Scientist: The target is an acetyltransferase from Mesorhizobium, with this sequence: MPFVPRFLQHLAGVNVGAGTKMAIQSVRTARRGHHSIGEDGIINCRFSFDRSAAQITIGRRCFIGKSHLVAAEHIRIGDDVVISWGTTIVDHNSHSLDWKQRANDVADWHQGKKNWSGVGIAPVTIEENVWIGFGVTILKGVTIGKGAVVGAASVVTKDVEPFTVVAGVPAKRVRDLSESTT

The starting design is a 92-residue minibinder: GDVDVDKIGEAIGEAVLELGDDPEAVIAKMKSKLSPKEMKNALKIAKVAFAKYLDELEEDDEVTNESFVKFLPKLVKKYKKSGSFEDFLKKN

Where do they meet?

Colleague: Mainly on two target helices. One presents Phe7, Leu8 and Leu11, the other Ile24, Gln25 and Arg28, with Val4, Pro5 and Lys66 in nearby loops. All structures here are models, so every binding effect is a prediction. Each mutant is built on and compared with the best design so far, the reference, and only improvements carry forward.

Scientist: Binder Pro23, in helix 2, rests against target Arg6 and Phe7. Is p.Pro23Ile bad news for predicted binding?

Colleague: No, it's neutral news. Isoleucine keeps those contacts and reaches target His10, without an evident benefit.

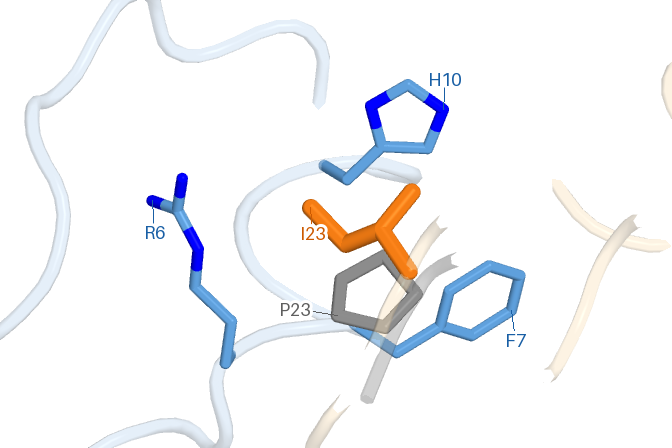
The p.Pro23Ile replacement beside target Arg6, Phe7 and His10, with the old side chain gray, the new one orange and target residues blue. Throughout, dashed lines are the polar contacts of just the one model drawn; some don't hold up in repeat predictions, and the text doesn't count them.

Scientist: Say we combine p.Pro23Lys, p.Ala46Leu, p.Leu57Gln and p.Phe68Leu. Besides Pro23's contacts, Ala46 touches target Leu11, Phe68 touches target Leu8 and Leu11, and Leu57 meets target Ile24 and Arg28. Gain, loss or no real change?

Colleague: A large predicted loss, with no reliable binding arrangement. Adding polarity and reshaping side chains at several hydrophobic contacts may spoil the fit, but no single replacement can be blamed.

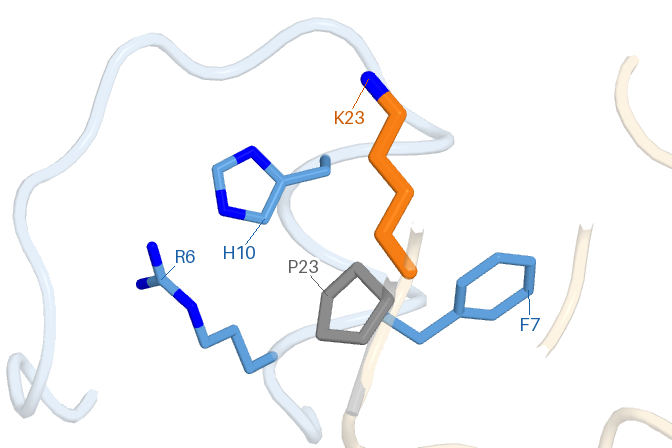
The p.Pro23Lys replacement beside target Arg6, Phe7 and His10.

Scientist: Binder Val26 touches target Phe7, Lys47 lies against target Leu11, and Ala51 grazes target Arg31. What is the expected effect of p.Val26Ile, p.Lys47Glu and p.Ala51Gln, with p.Leu57His at the Ile24 contact?

Colleague: Essentially none. Gln51 hydrogen-bonds to the target's Leu11 backbone, and binder Asp55 gains a salt bridge to Arg31. However, His57 gives up Ile24, and binder Gly20 loses its backbone hydrogen bond to Phe7. Gains and losses may cancel.

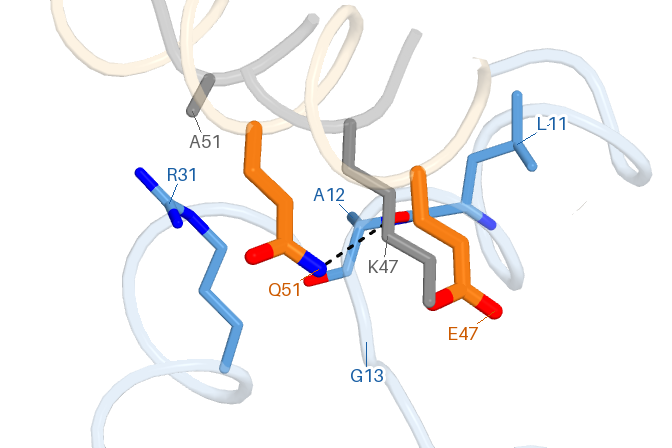
The p.Ala51Gln and p.Lys47Glu replacements near target Leu11, Ala12, Gly13 and Arg31.

Scientist: Binder Asp21 brushes target Arg6, Leu54 meets Ile24 and Arg28, Glu59 contacts Gln25 and Lys66, and Glu62 touches Pro2. Would you estimate that p.Asp21Leu, p.Leu54His, p.Glu59Gln and p.Glu62Gln together strengthen, weaken or preserve binding?

Colleague: They weaken it greatly, by this estimate, and the binder finds no dependable placement. Neutralizing Glu59 rules out its salt bridge to target Lys66, and histidine is more polar than leucine. Either could contribute.

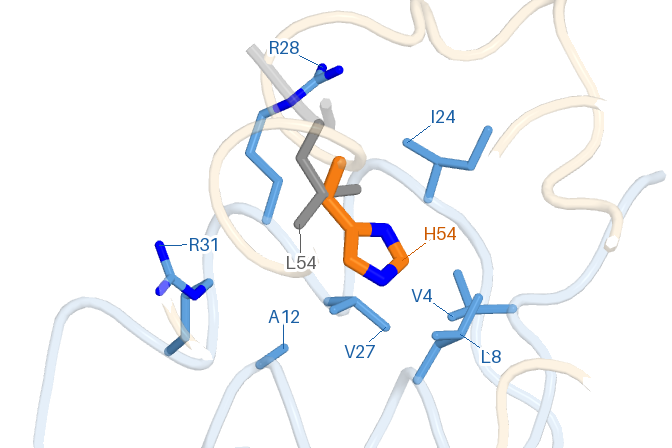
The p.Leu54His replacement, overlaid on the earlier design's pose, near target Val4, Ile24, Val27 and Arg28.

Scientist: Binder Glu66, in helix 4, has no lasting target contact. Describe the change in predicted affinity from p.Glu66Lys.

Colleague: Predicted affinity holds steady. Lysine doesn't engage the target either, which probably explains why reversing the charge matters little.

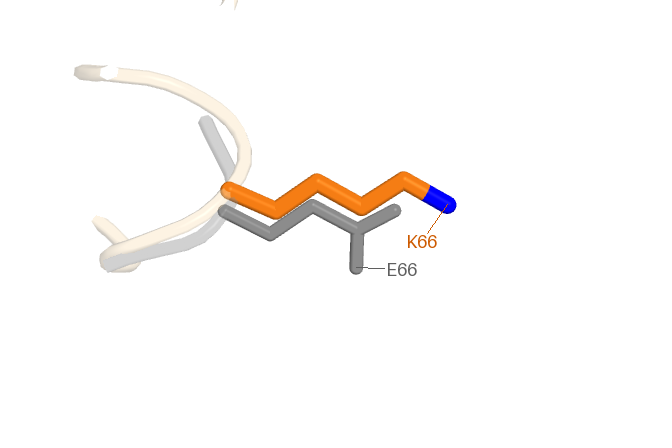
The p.Glu66Lys replacement, with no target residue close enough to draw.

Scientist: Its neighbor Asn65 sits against target Pro5. Categorize p.Asn65Met: affinity-enhancing, reducing or neutral?

Colleague: Affinity-reducing, in the prediction. Methionine also reaches target Phe7 and Leu8, but binder Gly20 loses its hydrogen bond to Phe7. The longer side chain may nudge that region out of position, so more contact needn't mean a better fit.

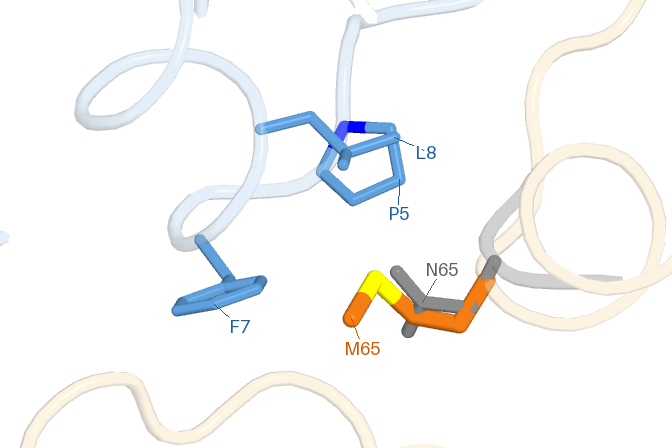
The p.Asn65Met replacement beside target Pro5, Phe7 and Leu8.

Scientist: Take p.Pro23Ile again, with p.Lys37Glu, p.Lys52Ile and p.Leu54Phe in helix 3. Neither lysine holds the target, while Leu54 lies on target Ile24 and bonds to Arg28 through its backbone. Bad news?

Colleague: No, good news: predicted binding rises, and all four enter the reference. Phe54 keeps leucine's contacts and also packs against target Val4, Val27 and Arg28. Ile23 again reaches His10, while binder Glu62 and Asn65 let go of Pro2 and Pro5. The ring filling a hydrophobic patch is a plausible cause, though this mutant doesn't isolate it.

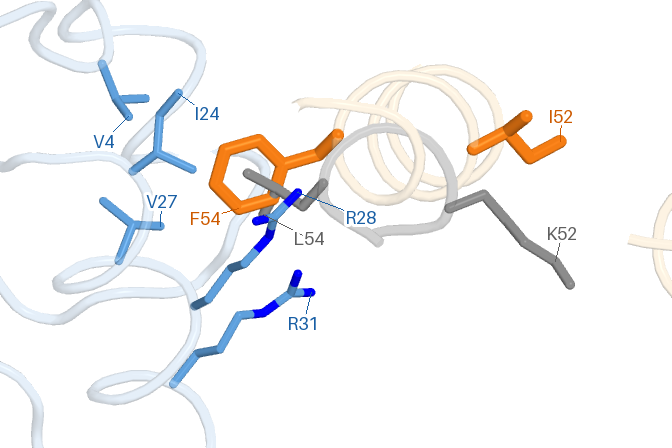
The p.Leu54Phe and p.Lys52Ile replacements, with target Val4, Ile24, Val27, Arg28 and Arg31.

Scientist: Binder Glu56, at the end of helix 3, only skims target Arg28. Say we pair p.Glu56Gly with the noncontacting p.Glu66Lys. Which way does binding go?

Colleague: A predicted gain, and both are kept. Neither new residue holds the target, but binder Val63 gains target Val4 and Asn65 recovers Pro5. Glycine might let the following loop settle better. Lys66 alone was neutral in the earlier binder, though it could contribute here.

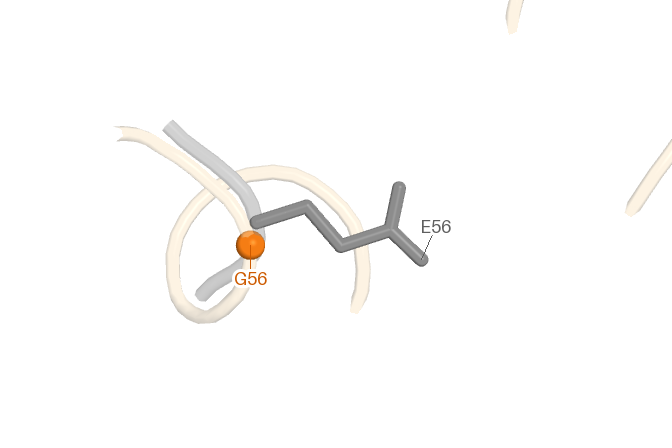
The p.Glu56Gly replacement, with no target residue close enough to draw.

Scientist: Binder Gly20 bonds backbone to backbone with target Phe7, and Phe54 covers the patch around target Ile24. What should I expect from p.Gly20Leu with p.Phe54Tyr?

Colleague: Sharply diminished predicted binding, with no trustworthy complex. Leucine may not allow the loop shape that glycine adopts, and tyrosine brings a hydroxyl to a greasy patch. This pair can't separate those effects.

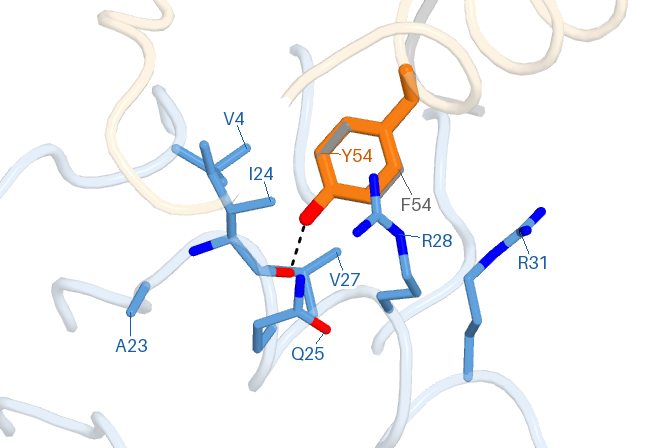
The p.Phe54Tyr replacement near target Val4, Ile24, Val27 and Arg28.

Scientist: Binder Glu59 touches target Gln25 and pairs with target Lys66, while Asn65 touches Pro5. Your best estimate for p.Glu59Asn with p.Asn65Arg?

Colleague: Much weaker binding, by this estimate. Asn59 keeps Gln25 and hydrogen-bonds to target Arg28, but the salt bridge is gone, and Arg65 hardly reaches Pro5. The new bond apparently can't offset those losses.

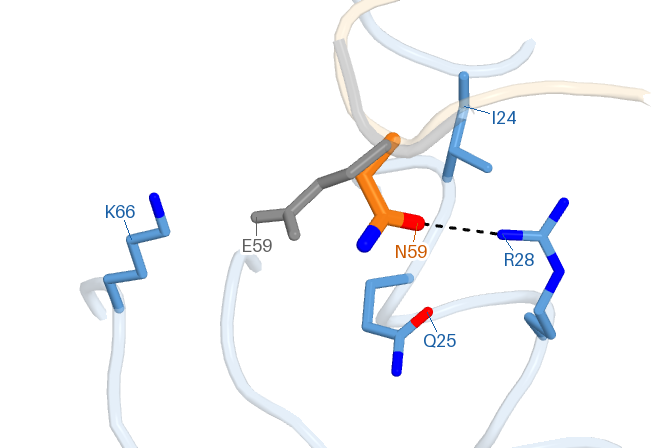
The p.Glu59Asn replacement among target Ile24, Gln25, Arg28 and Lys66.

Scientist: Binder Pro73, in helix 4, makes no persistent target contact. How does predicted affinity change with p.Pro73Tyr?

Colleague: Predicted affinity rises, and Tyr73 joins the reference. It stays off the target too, though binder Ile27 regains its contact with Phe7. Proline lacks the backbone hydrogen donor a helix needs, so replacing it may steady the fold. The contacts alone don't establish that.

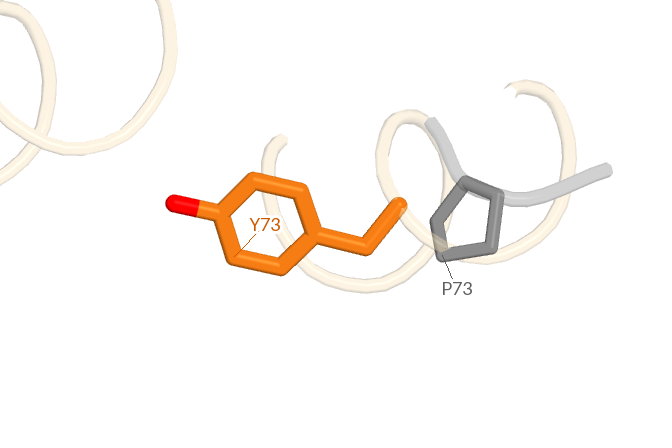
The p.Pro73Tyr replacement, with no target residue close enough to draw.

Scientist: Binder Phe54 lies against target Val4, Ile24, Val27 and Arg28. How would you categorize p.Phe54Tyr alone?

Colleague: Predicted to be affinity-reducing. Tyrosine retains those contacts and adds a hydrogen bond to the Ile24 backbone, yet binder Ile27 slips off Phe7. Accommodating the hydroxyl may shift the binder, or cost more in lost hydration than the bond repays.

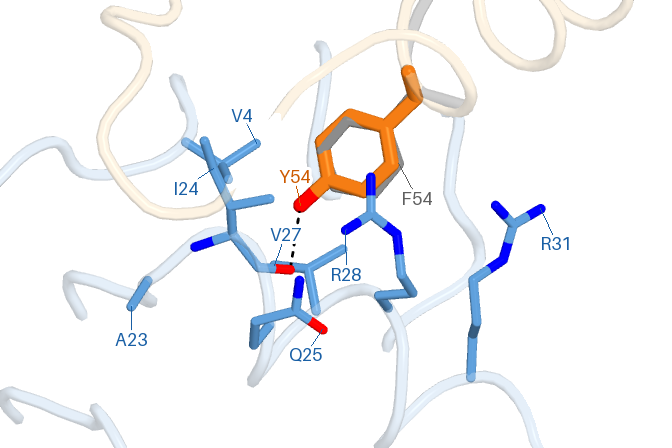
The p.Phe54Tyr replacement near target Val4, Ala23, Ile24, Val27 and Arg28.

Scientist: Thr64, in the binder loop before helix 4, lightly brushes target Pro5 and Leu8. Is p.Thr64Gln bad news?

Colleague: Yes, predicted binding suffers. Glutamine brushes the same residues, while binder Ile27 loses Phe7. The local contacts don't explain it, although threonine might help shape the start of the helix.

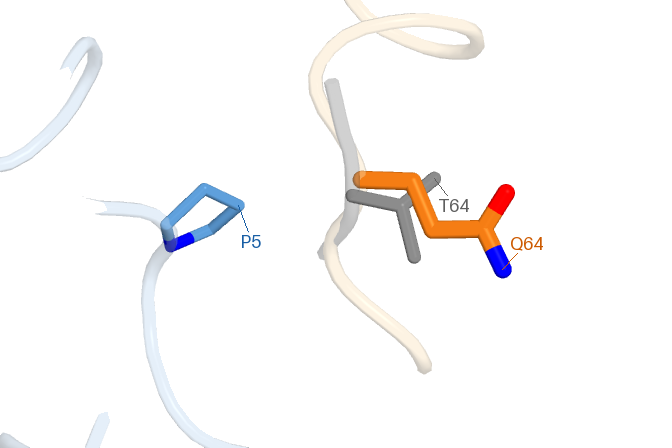
The p.Thr64Gln replacement beside target Pro5.

Scientist: Say we combine p.Asp22Asn, p.Phe54Tyr, p.Glu58Arg and p.Val63Phe. Asp22 is off the interface, Phe54 covers its patch, Glu58 grazes target Ile24, and Val63 nestles against target Val4 and Ile24. Gain, loss or neither?

Colleague: A large predicted loss, leaving the binder's position uncertain. Tyr54 is unfavorable alone, and a ring at 63 may crowd the space that valine fills. The charge changes could matter too.

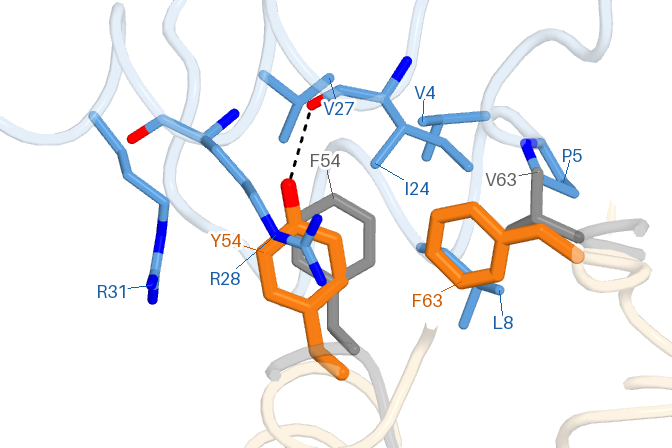
The p.Phe54Tyr and p.Val63Phe replacements near target Val4, Pro5, Leu8, Ile24 and Arg28.

Scientist: Binder Leu57 and Val63 both touch target Ile24, and also meet Arg28 and Val4, respectively. What is the expected effect of p.Leu57Val with p.Val63Asp?

Colleague: They are expected to diminish binding severely, and no convincing complex emerges. Valine shortens one hydrophobic contact and aspartate puts a charge into the other, probably undermining the cover over Ile24.

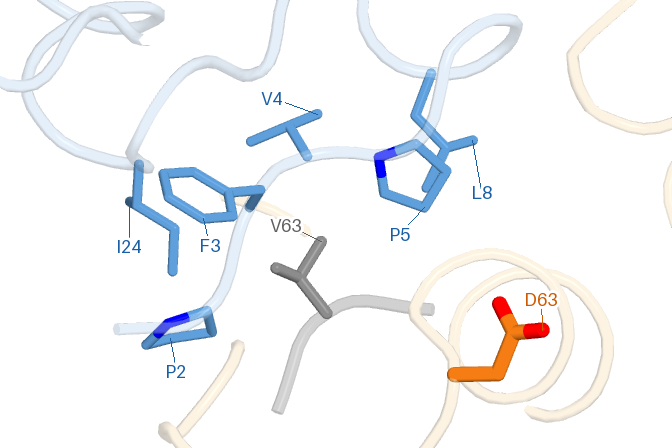
The p.Val63Asp replacement, overlaid on the earlier design's pose, near target Val4, Pro5, Leu8 and Ile24.

Scientist: Binder Val16 touches target Phe7. Ala46, Phe50 and Phe68 surround target Leu11, with both rings also on Leu8 and Phe50 on Ala12. Do p.Val16Thr, p.Ala46Val, p.Phe50Leu and p.Phe68Tyr strengthen, weaken or preserve binding?

Colleague: They weaken it greatly, by this estimate. Thr16 and Val46 keep their partners, but Leu50 retains only Leu11 and Tyr68 only Leu8. The binder's Gly20 bond and its Ile23 contact with Arg6 also go, as does Ile27's with Phe7. Together they seem to loosen the grip on this helix.

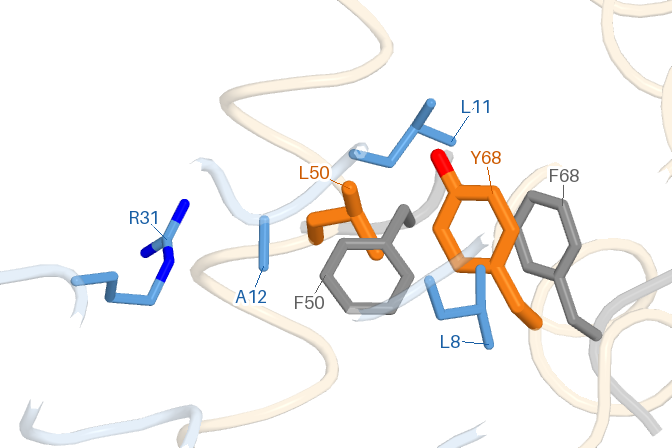
The p.Phe50Leu and p.Phe68Tyr replacements near target Leu8, Leu11, Ala12 and Arg31.

Scientist: Binder Lys47 now just skims target Leu11, Leu57 and Val63 flank target Ile24, and Asn65 meets Pro5. Describe predicted affinity with p.Lys47Ile, p.Leu57Tyr, p.Val63Phe and p.Asn65Val.

Colleague: Predicted affinity falls steeply, with no credible docking arrangement. The new rings may overcrowd Ile24. Phe63 appears in both this and an earlier poor mutant, but never alone.

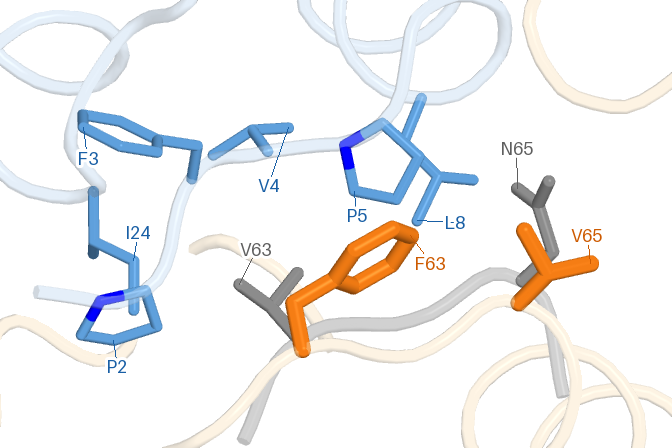
The p.Val63Phe and p.Asn65Val replacements, overlaid on the earlier design's pose, near target Val4, Pro5, Leu8 and Ile24.

Scientist: Binder Glu59 still touches target Gln25 and forms its salt bridge with target Lys66. Which category fits p.Glu59Met?

Colleague: Affinity-reducing, as modeled. Methionine loses both and only grazes target Pro2 and Ile24, while binder Ile27 and Ala46 lose Phe7 and Leu11. Every mutant that removes this charge fares worse, suggesting that the salt bridge helps anchor the loop.

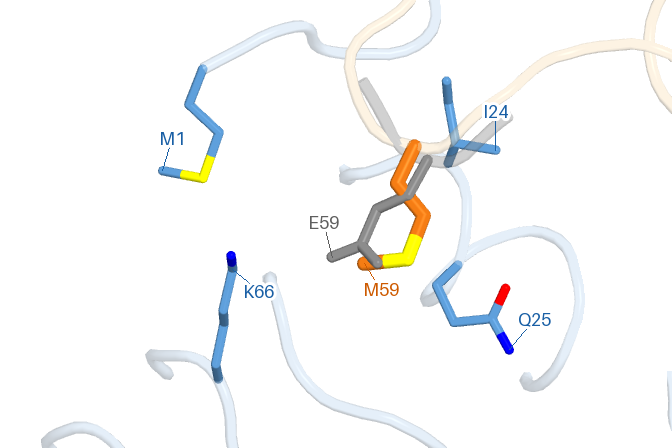
The p.Glu59Met replacement near target Met1, Ile24, Gln25 and Lys66.

Scientist: Which design comes out best overall?

Colleague: The one carrying p.Pro23Ile, p.Lys37Glu, p.Lys52Ile, p.Leu54Phe, p.Glu56Gly, p.Glu66Lys and p.Pro73Tyr. It is predicted to bind far better than the start, with a confidently modeled interface. Its sequence is: GDVDVDKIGEAIGEAVLELGDDIEAVIAKMKSKLSPEEMKNALKIAKVAFAIYFDGLEEDDEVTNKSFVKFLYKLVKKYKKSGSFEDFLKKN

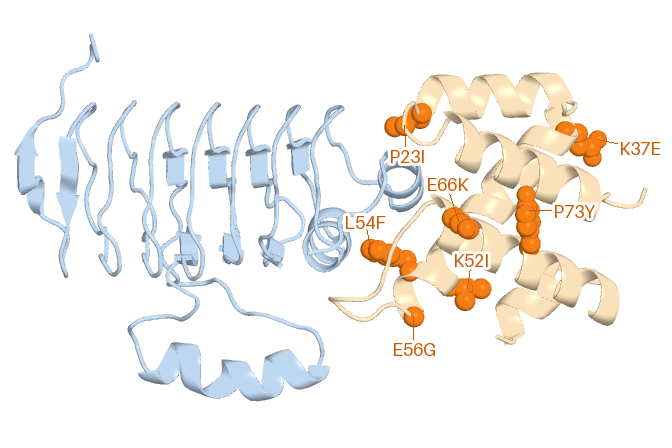
The final complex, with the target pale blue, the binder pale orange and side chains that differ from the start as orange spheres.

Scientist: So what does this target want from a binder?

Colleague: The predictions favor closely fitted hydrophobic cover on both helices. Around target Phe7, that means binder Val16, Ile23, Val26 and Ile27, with Gly20 supplying a backbone hydrogen bond. Around target Leu8 and Leu11, it means the Phe50 and Phe68 rings beside a small Ala46. Around target Val4 and Ile24, they favor Phe54 with aliphatic Leu57 and Val63, though those preferences rest largely on combined replacements. At the edges, they favor acidic Glu59 facing target Lys66 and compact Asn65 against Pro5. Away from the interface, they favor tyrosine over proline at binder position 73.

They disfavor a hydroxyl on the ring at binder position 54, longer side chains at 64 and 65, and loss of the charge at 59. Bulk or charge at 63 also looks risky, though it appears only alongside other changes.